The target is a protein from Nannocystis that contains an antitoxin Xre/MbcA/ParS toxin-binding domain, and the sequence here may be just one domain of it. The site is a largely hydrophobic helical surface near its N-terminus, together with the neighboring C-terminal end.

Target: MMENLEDHYAGDAAWNAFAPLFRGQLADYASAEQLKQLLGGDEELADVVYGSVGDSALQWVIQPIPALSGLSPVQCLASDKTRNRLREMLLRMPR

Starting minibinder, 87 residues: SSEVRRGLIRIARIFARVSPRMGNEEILEVFERVVKKILESEEEKEEFLSIIKSRDKKKLKRFFRRFLKDESPEIIKLFDEALDEFQ

Here is the predicted structure of the unmutated complex.
């Protein structure tokens, strides 16, 4: 039986312990404002994304990703379910 | 400072992975409070970084235990178990 990442989401408490550690990651990114805009103005999420994938972040957030069941990270922001899917993928990334 | 945050991120990912298995979300709230105390102190940040660079898991457990004096024995045990997975 196949389960989506959001079914294994570690929870908001895990995200809230994790995401603030990335604060300030965007300071050195020339495309920081564009990344924030693509992510719905969510600076915290943008810090996490840039800190996780680096300079390819703008391309990464608009491309379909198999771990997200073919959605892009930007598309994941449309619902709580897919938002949790994106968060769990970011929580699991090796780094 | 950025090396400290990277080390804490690696540990945060471990806690996110193990907390559901342990059925204890409280360790995440305790971890978040401990992280804030570490980041507020240059002395604690320096000690943490030294321990991470040494890859000495026993020192890492002792370092975190200093912040857990008022926590239940269950929380202290769960922290040790989570930190055993740190590489």
């Amino acid at each position: 039986m196949m389960e989506n990442l959001e079914d294994h989401y570690a929870g908001d408490a895990a995200w809230n312990a994790f995401a603030p550690l990335f604060r300030g990651q965007l300071a050195d990114y020339a495309s920081a404002e564009q990344l924030k805009q693509l992510l719905g103005g969510d600076e915290e999420l943008a810090d996490v994304v840039y800190g996780s994938v680096g300079d390819s972040a703008l391309q990464w957030v608009i491309q379909p990703i198999p771990a997200l069941s073919g959605l892009s990270p930007v598309q994941c922001l449309a619902s709580d379910k897919t938002r949790n899917r994106l968060r769990e993928m970011l929580l699991r990334m090796p780094r | 400072s950025s090396e400290v945050r990277r080390g804490l991120i690696r540990i945060a990912r471990i806690f996110a992975r193990v907390s559901p298995r342990m059925g204890n979300e409280e360790i995440l709230e305790v971890f978040e409070r401990v992280v804030k105390k570490i980041l507020e102190s240059e002395e604690e940040k320096e000690e943490f970084l030294s321990i991470i660079k040494s890859r000495d898991k026993k020192k890492l457990k002792r370092f975190f235990r200093r912040f857990l004096k008022d926590e239940s024995p269950e929380i202290i045990k769960l922290f040790d178990e989570a930190l055993d997975e740190f590489q």

All the structures and binding effects below are computed, so take them as a model's educated guesses rather than measurements.

At the start, the binder's helix 1 lays L8, I9 and A12 over the patch formed by target F18, L21 and F22, with R5 and R13 hydrogen bonding to target backbone on either side. Helix 2 rests E25, L28 and E32 on target A13, A14 and A17. Each mutant is compared with the parent, meaning the best design up to that point, and all replacements are in the binder.

Computationally, the binder carrying A16V/E32Q binds less well than the parent. In helix 1, V16 presses on target A14 and L91, which the alanine only grazed, while Q32 in helix 2 nearly loses touch with target A17. Binder A12 also comes off target F18, and binder L28 off target A13. The larger valine may be propping the surfaces apart, but this pair alone cannot assign blame.

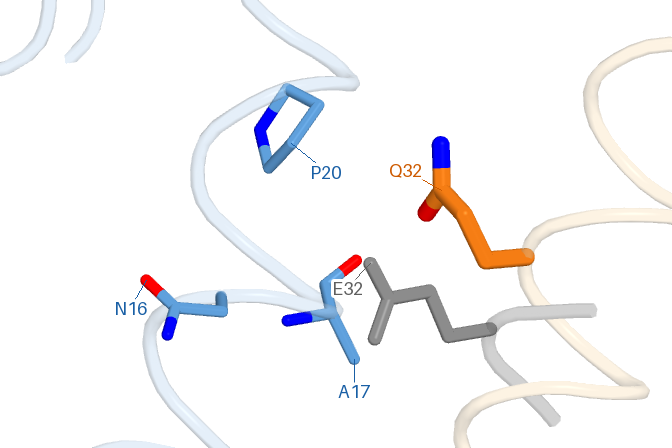
E32Q near target N16, A17 and P20, with the old side chain in gray, the new one in orange and target residues in blue. Each close-up shows one of several predicted models, with close polar atoms joined by dashes; only those that persist from model to model count as bonds in the text.

Introduce I9Y/E25L and what you get is a steep decline in predicted binding, with no reliable placement of the binder. I9 normally sits against target L21 and F22, where a long, polar-tipped ring may not fit. E25L also swaps a charge for a hydrophobic group beside target A13, so either replacement could be responsible.

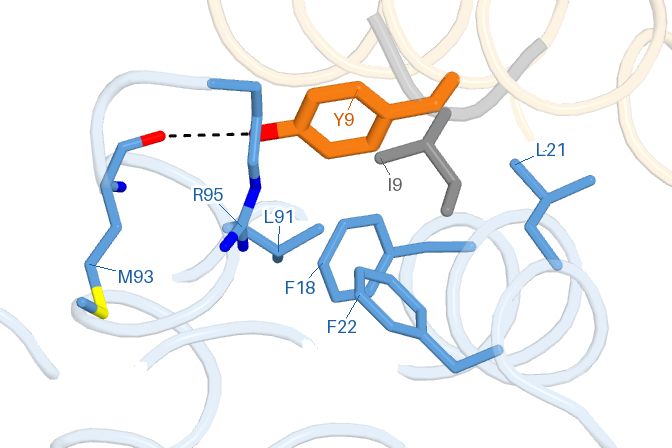
I9Y with target F18, L21, F22, L91, M93 and R95.

The modeled complex suggests that F31W/E32L greatly loosens binding, and its geometry is too uncertain to read contacts from. In the parent, these helix 2 neighbors both lie near target A17, with E32 resting on it and F31 only brushing it. The mutant adds bulk and removes a polar group in the same small area.

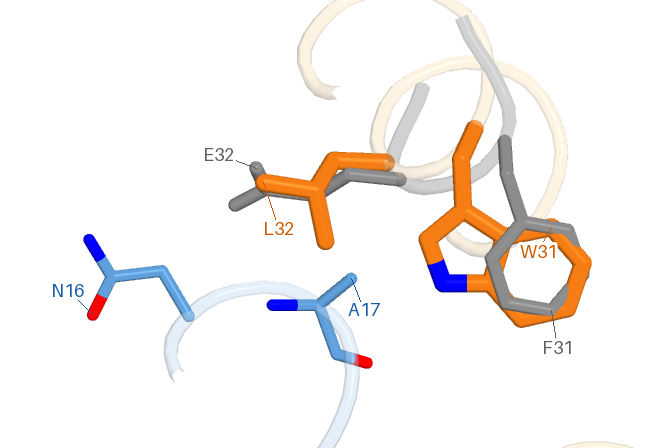
F31W/E32L overlaid on the parent's pose, beside target N16 and A17.

With F31W alone, the computed binding is far poorer than the parent's, again without a trustworthy pose. Tryptophan is therefore enough to account for the previous result. Since F31 has so little contact with target A17, my guess is that the bigger ring disturbs how the binder's own helices fit together.

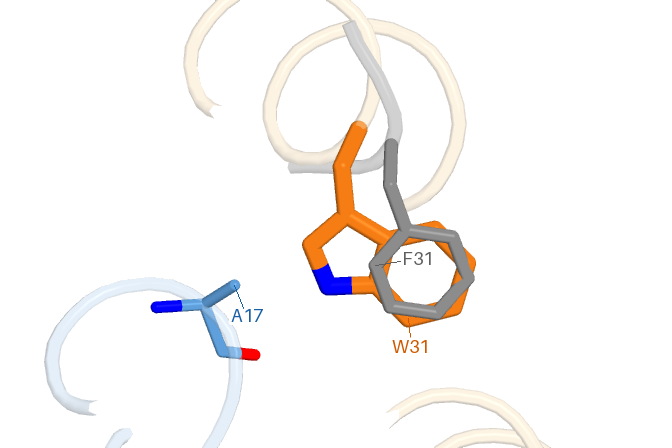
F31W overlaid on the parent's pose, beside target A17.

Put in R13W and predicted binding drops sharply, leaving the model unable to settle on a complex. Binder R13 lies against target F18, L91 and M93 and hydrogen bonds to the backbone of target L90, L91, M93 and R95. A rigid indole probably cannot follow that path or satisfy the exposed backbone as a flexible polar side chain can.

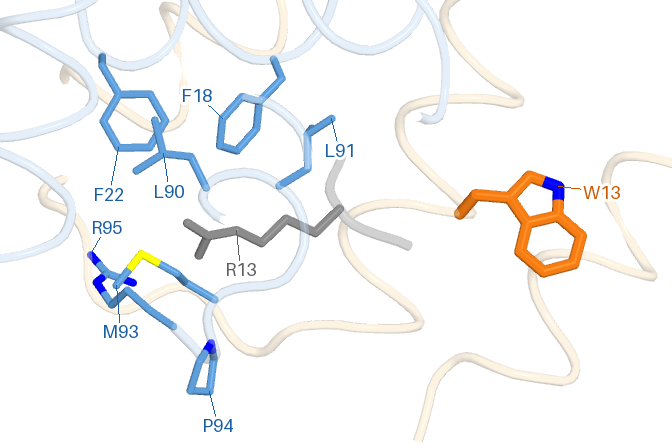
R13W overlaid on the parent's pose, among target F18, L90, L91, M93 and R95.

The model suggests that E32Q by itself tightens binding. Glutamine keeps the contact with target A17 and adds a hydrogen bond to the backbone of target N16, plausibly because its amide can donate one where a carboxylate cannot. This also points to A16V as the liability in the first mutant. E32Q joins the parent.

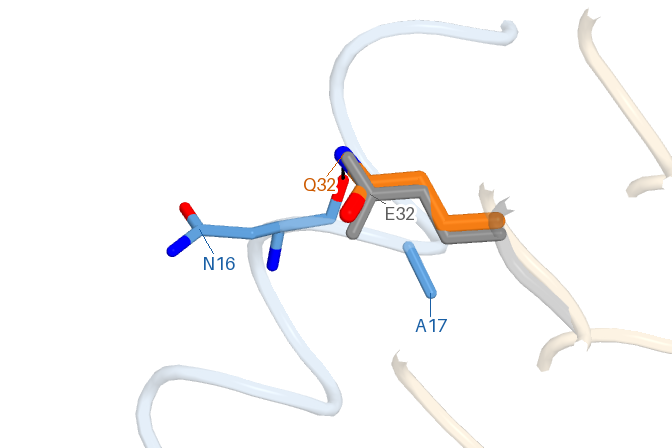
E32Q beside target N16 and A17.

Computationally, R5S compares unfavorably with this new parent. The helix 1 arginine hydrogen bonds to the backbone of target P20 and L21, whereas serine only skims L21. Losing that reach is one possible explanation, and serine is also less favorable in a helix.

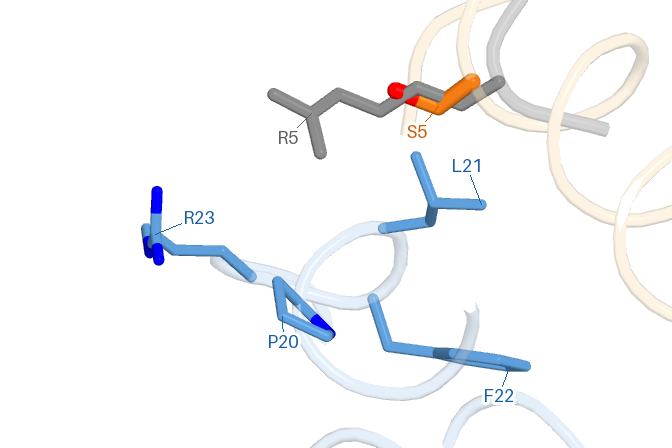
R5S near target P20, L21, F22 and R23.

Make the replacement A12E and the prediction is a large loss of binding, with no dependable pose. Binder A12 sits directly on target F18. A glutamate there would presumably both crowd the hydrophobic patch and bury a charge without a partner.

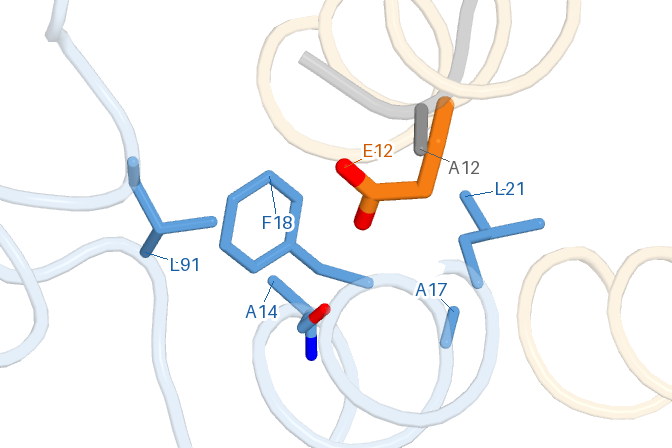
A12E with target A14, A17, F18, L21 and L91.

The modeled complex indicates that L28I/Q32L loosens binding considerably. In helix 2, I28 keeps target A14 but lets go of A13, and L32 still covers target A17 but cannot hydrogen bond to target N16. Binder R13 picks up a hydrogen bond to target S52, outside the usual site, which hints that the binder has shifted. The cost cannot be divided between the replacements.

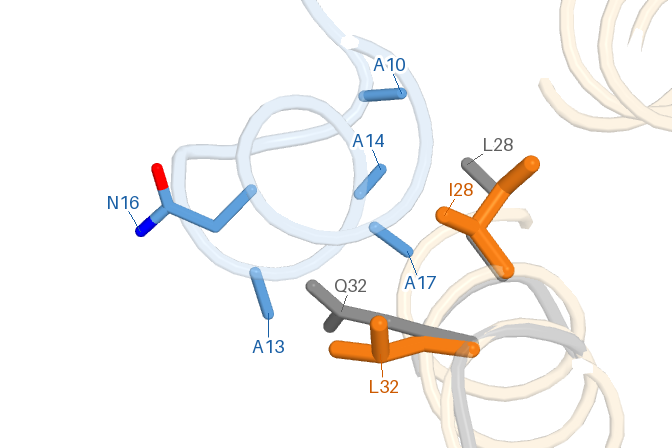
L28I/Q32L near target A13, A14, N16 and A17, with the parent binder overlaid on the mutant's pose.

The binder carrying P20K/L28V is computed to bind far better than the parent. At the end of helix 1, proline made only glancing contact with target A10, while lysine lies along both H8 and A10. V28 covers target A13 and A14 just as leucine did, with less bulk. Elsewhere, binder I9 reaches target R95, and binder R13 trades its backbone hydrogen bond to target L90 for one to R92, stops leaning on L91 and ends up near the like charge of R95. The longer lysine and a closer-seated helix 2 could each contribute, and both replacements are carried forward.

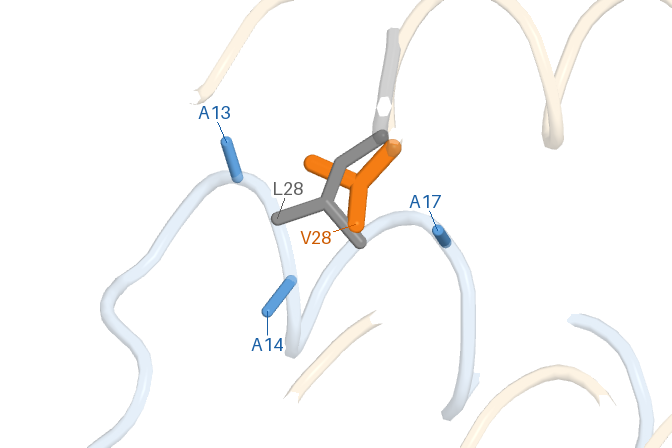
L28V against target A13, A14 and A17.

Introduce I9V/V28R and you get much weaker predicted binding, with no convincing docked arrangement. Valine shortens the side chain that touches target L21, F22 and R95, while arginine puts a long, charged group over target A13 and A14. Either could spoil a snug nonpolar fit.

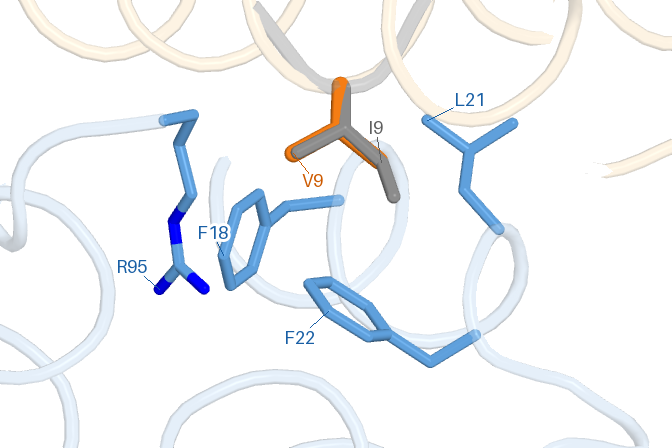
I9V overlaid on the parent's pose, with target F18, L21, F22 and R95.

The model has R13Q/V35A tightening binding relative to the parent. Q13 stays against target F18 and R95, regains side-chain contact with L91 and keeps the backbone hydrogen bonds to L91 and M93, though not to R92. It also removes the positive charge beside target R95, whose backbone now hydrogen bonds to binder R6. Binder I9 moves from target R95 to F18, and binder R5 loses its bond to target P20. In helix 2, position 35 only grazes target L21 before and after, so relief of charge repulsion is the likelier explanation, although it is not tested separately. Both replacements stay.

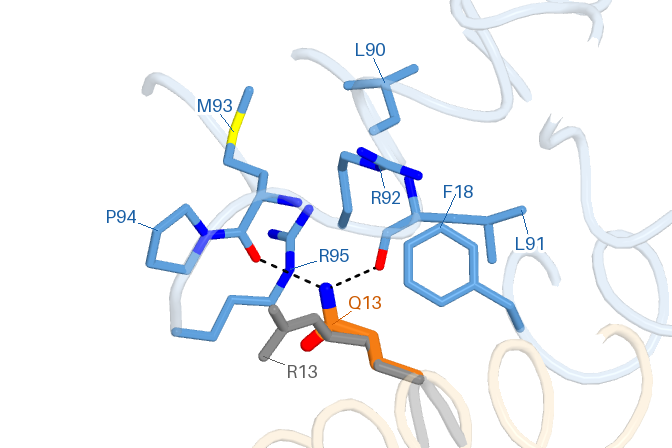
R13Q among target F18, L91, R92, M93 and R95.

Computationally, R5V/K20S binds comparably to the parent. V5 gives up the hydrogen bond to the backbone of target L21. By now the parent's K20 lies along target H8, Y9 and A10 and hydrogen bonds to the Y9 backbone, and S20 retains only the A10 contact. The contacts do not explain why these losses cost so little, but neither long side chain appears essential here. The parent is unchanged.

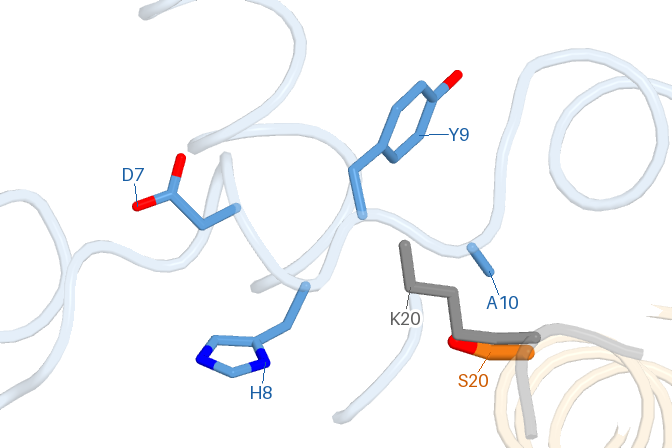
K20S beside target D7, H8, Y9 and A10.

Swap in A12F/A16I and the result is a decline in predicted binding. F12 touches target A17, F18 and L21, and I16 meets target L91. Binder K20 even gains a hydrogen bond to target H8 and a salt bridge to target E88, though it also approaches the positive R92. Meanwhile, binder L8 leaves target L21, Q13 leaves target F18, and R6 loses its bond to target R95. The added bulk seems to lever helix 1 out of place, much as A16V may have done.

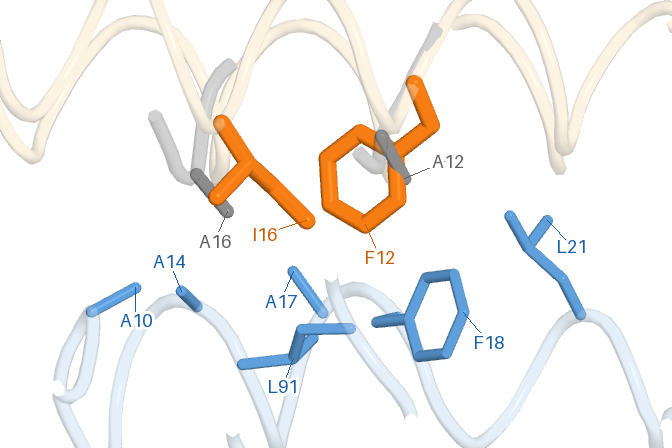
A12F/A16I with target A14, A17, F18, L21 and L91.

The modeled complex suggests that R5H leaves binding about where it was. Histidine makes only slight contact with target L21 and lacks arginine's hydrogen bond to it. Serine and valine lack it too, so that bond alone cannot explain why only R5S fared worse. The difference may lie in the earlier parent, where R5 also held target P20. R5 is retained.

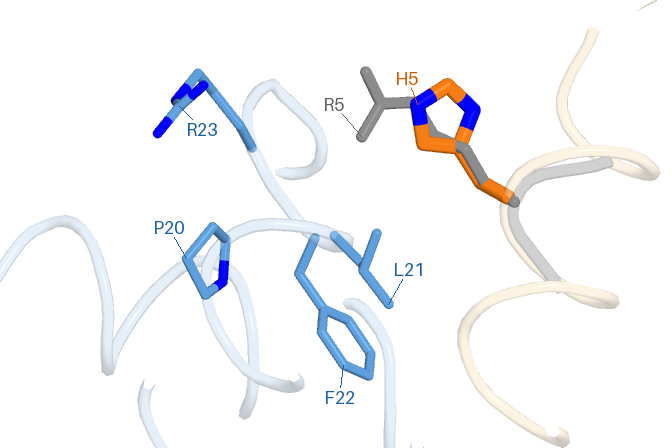
R5H near target P20, L21, F22 and R23.

In the calculation, K20H/E29D binds about as well as the parent. H20 keeps target H8 and A10 but drops Y9, and position 29 in helix 2 hardly reaches target A13 with either acid. Both look like tolerant positions at the rim, and neither replacement is adopted.

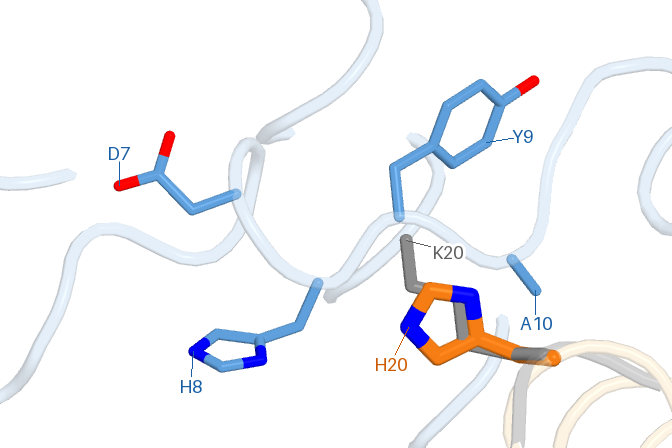
K20H beside target D7, H8, Y9 and A10.

The best design overall carries R13Q/P20K/L28V/E32Q/V35A. It has a confidently modeled interface and is predicted to bind far better than the starting binder.

Final sequence: SSEVRRGLIRIAQIFARVSKRMGNEEIVEVFQRVAKKILESEEEKEEFLSIIKSRDKKKLKRFFRRFLKDESPEIIKLFDEALDEFQ

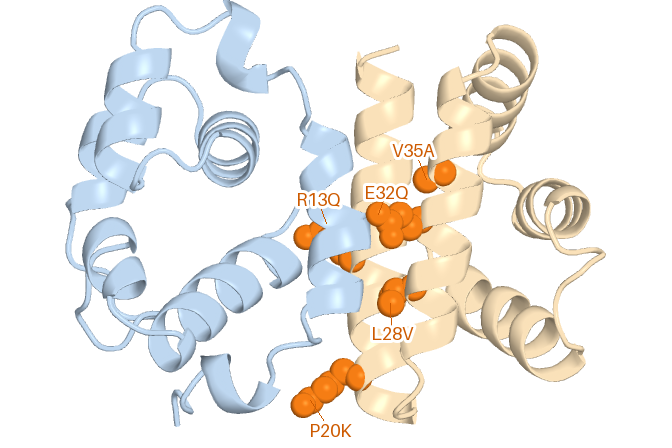
The whole final complex, with the target in pale blue, the binder in pale orange and side chains that differ from the start as orange spheres.

For this target, the predictions favor a close, modestly sized hydrophobic face on helix 1, with binder L8, I9 and A12 covering target F18, L21 and F22, and a small alanine at binder position 16. At binder position 13, they favor a flexible, neutral hydrogen bonder such as glutamine, which reaches the backbone of target L91 and M93 without setting a positive charge against R95. Helix 2 does best with a compact valine at 28 over target A13 and A14, and glutamine at 32 to cover target A17 and bond to the N16 backbone. Binder positions 5, 20 and 29 allow more variety, although serine at 5 is disfavored in the one setting tried. Avoid tryptophan at 13 or 31, an acid at 12 and extra bulk at 16. The evidence against changing I9 or putting arginine at 28 or leucine at 32 comes only from double mutants, so treat it as less certain.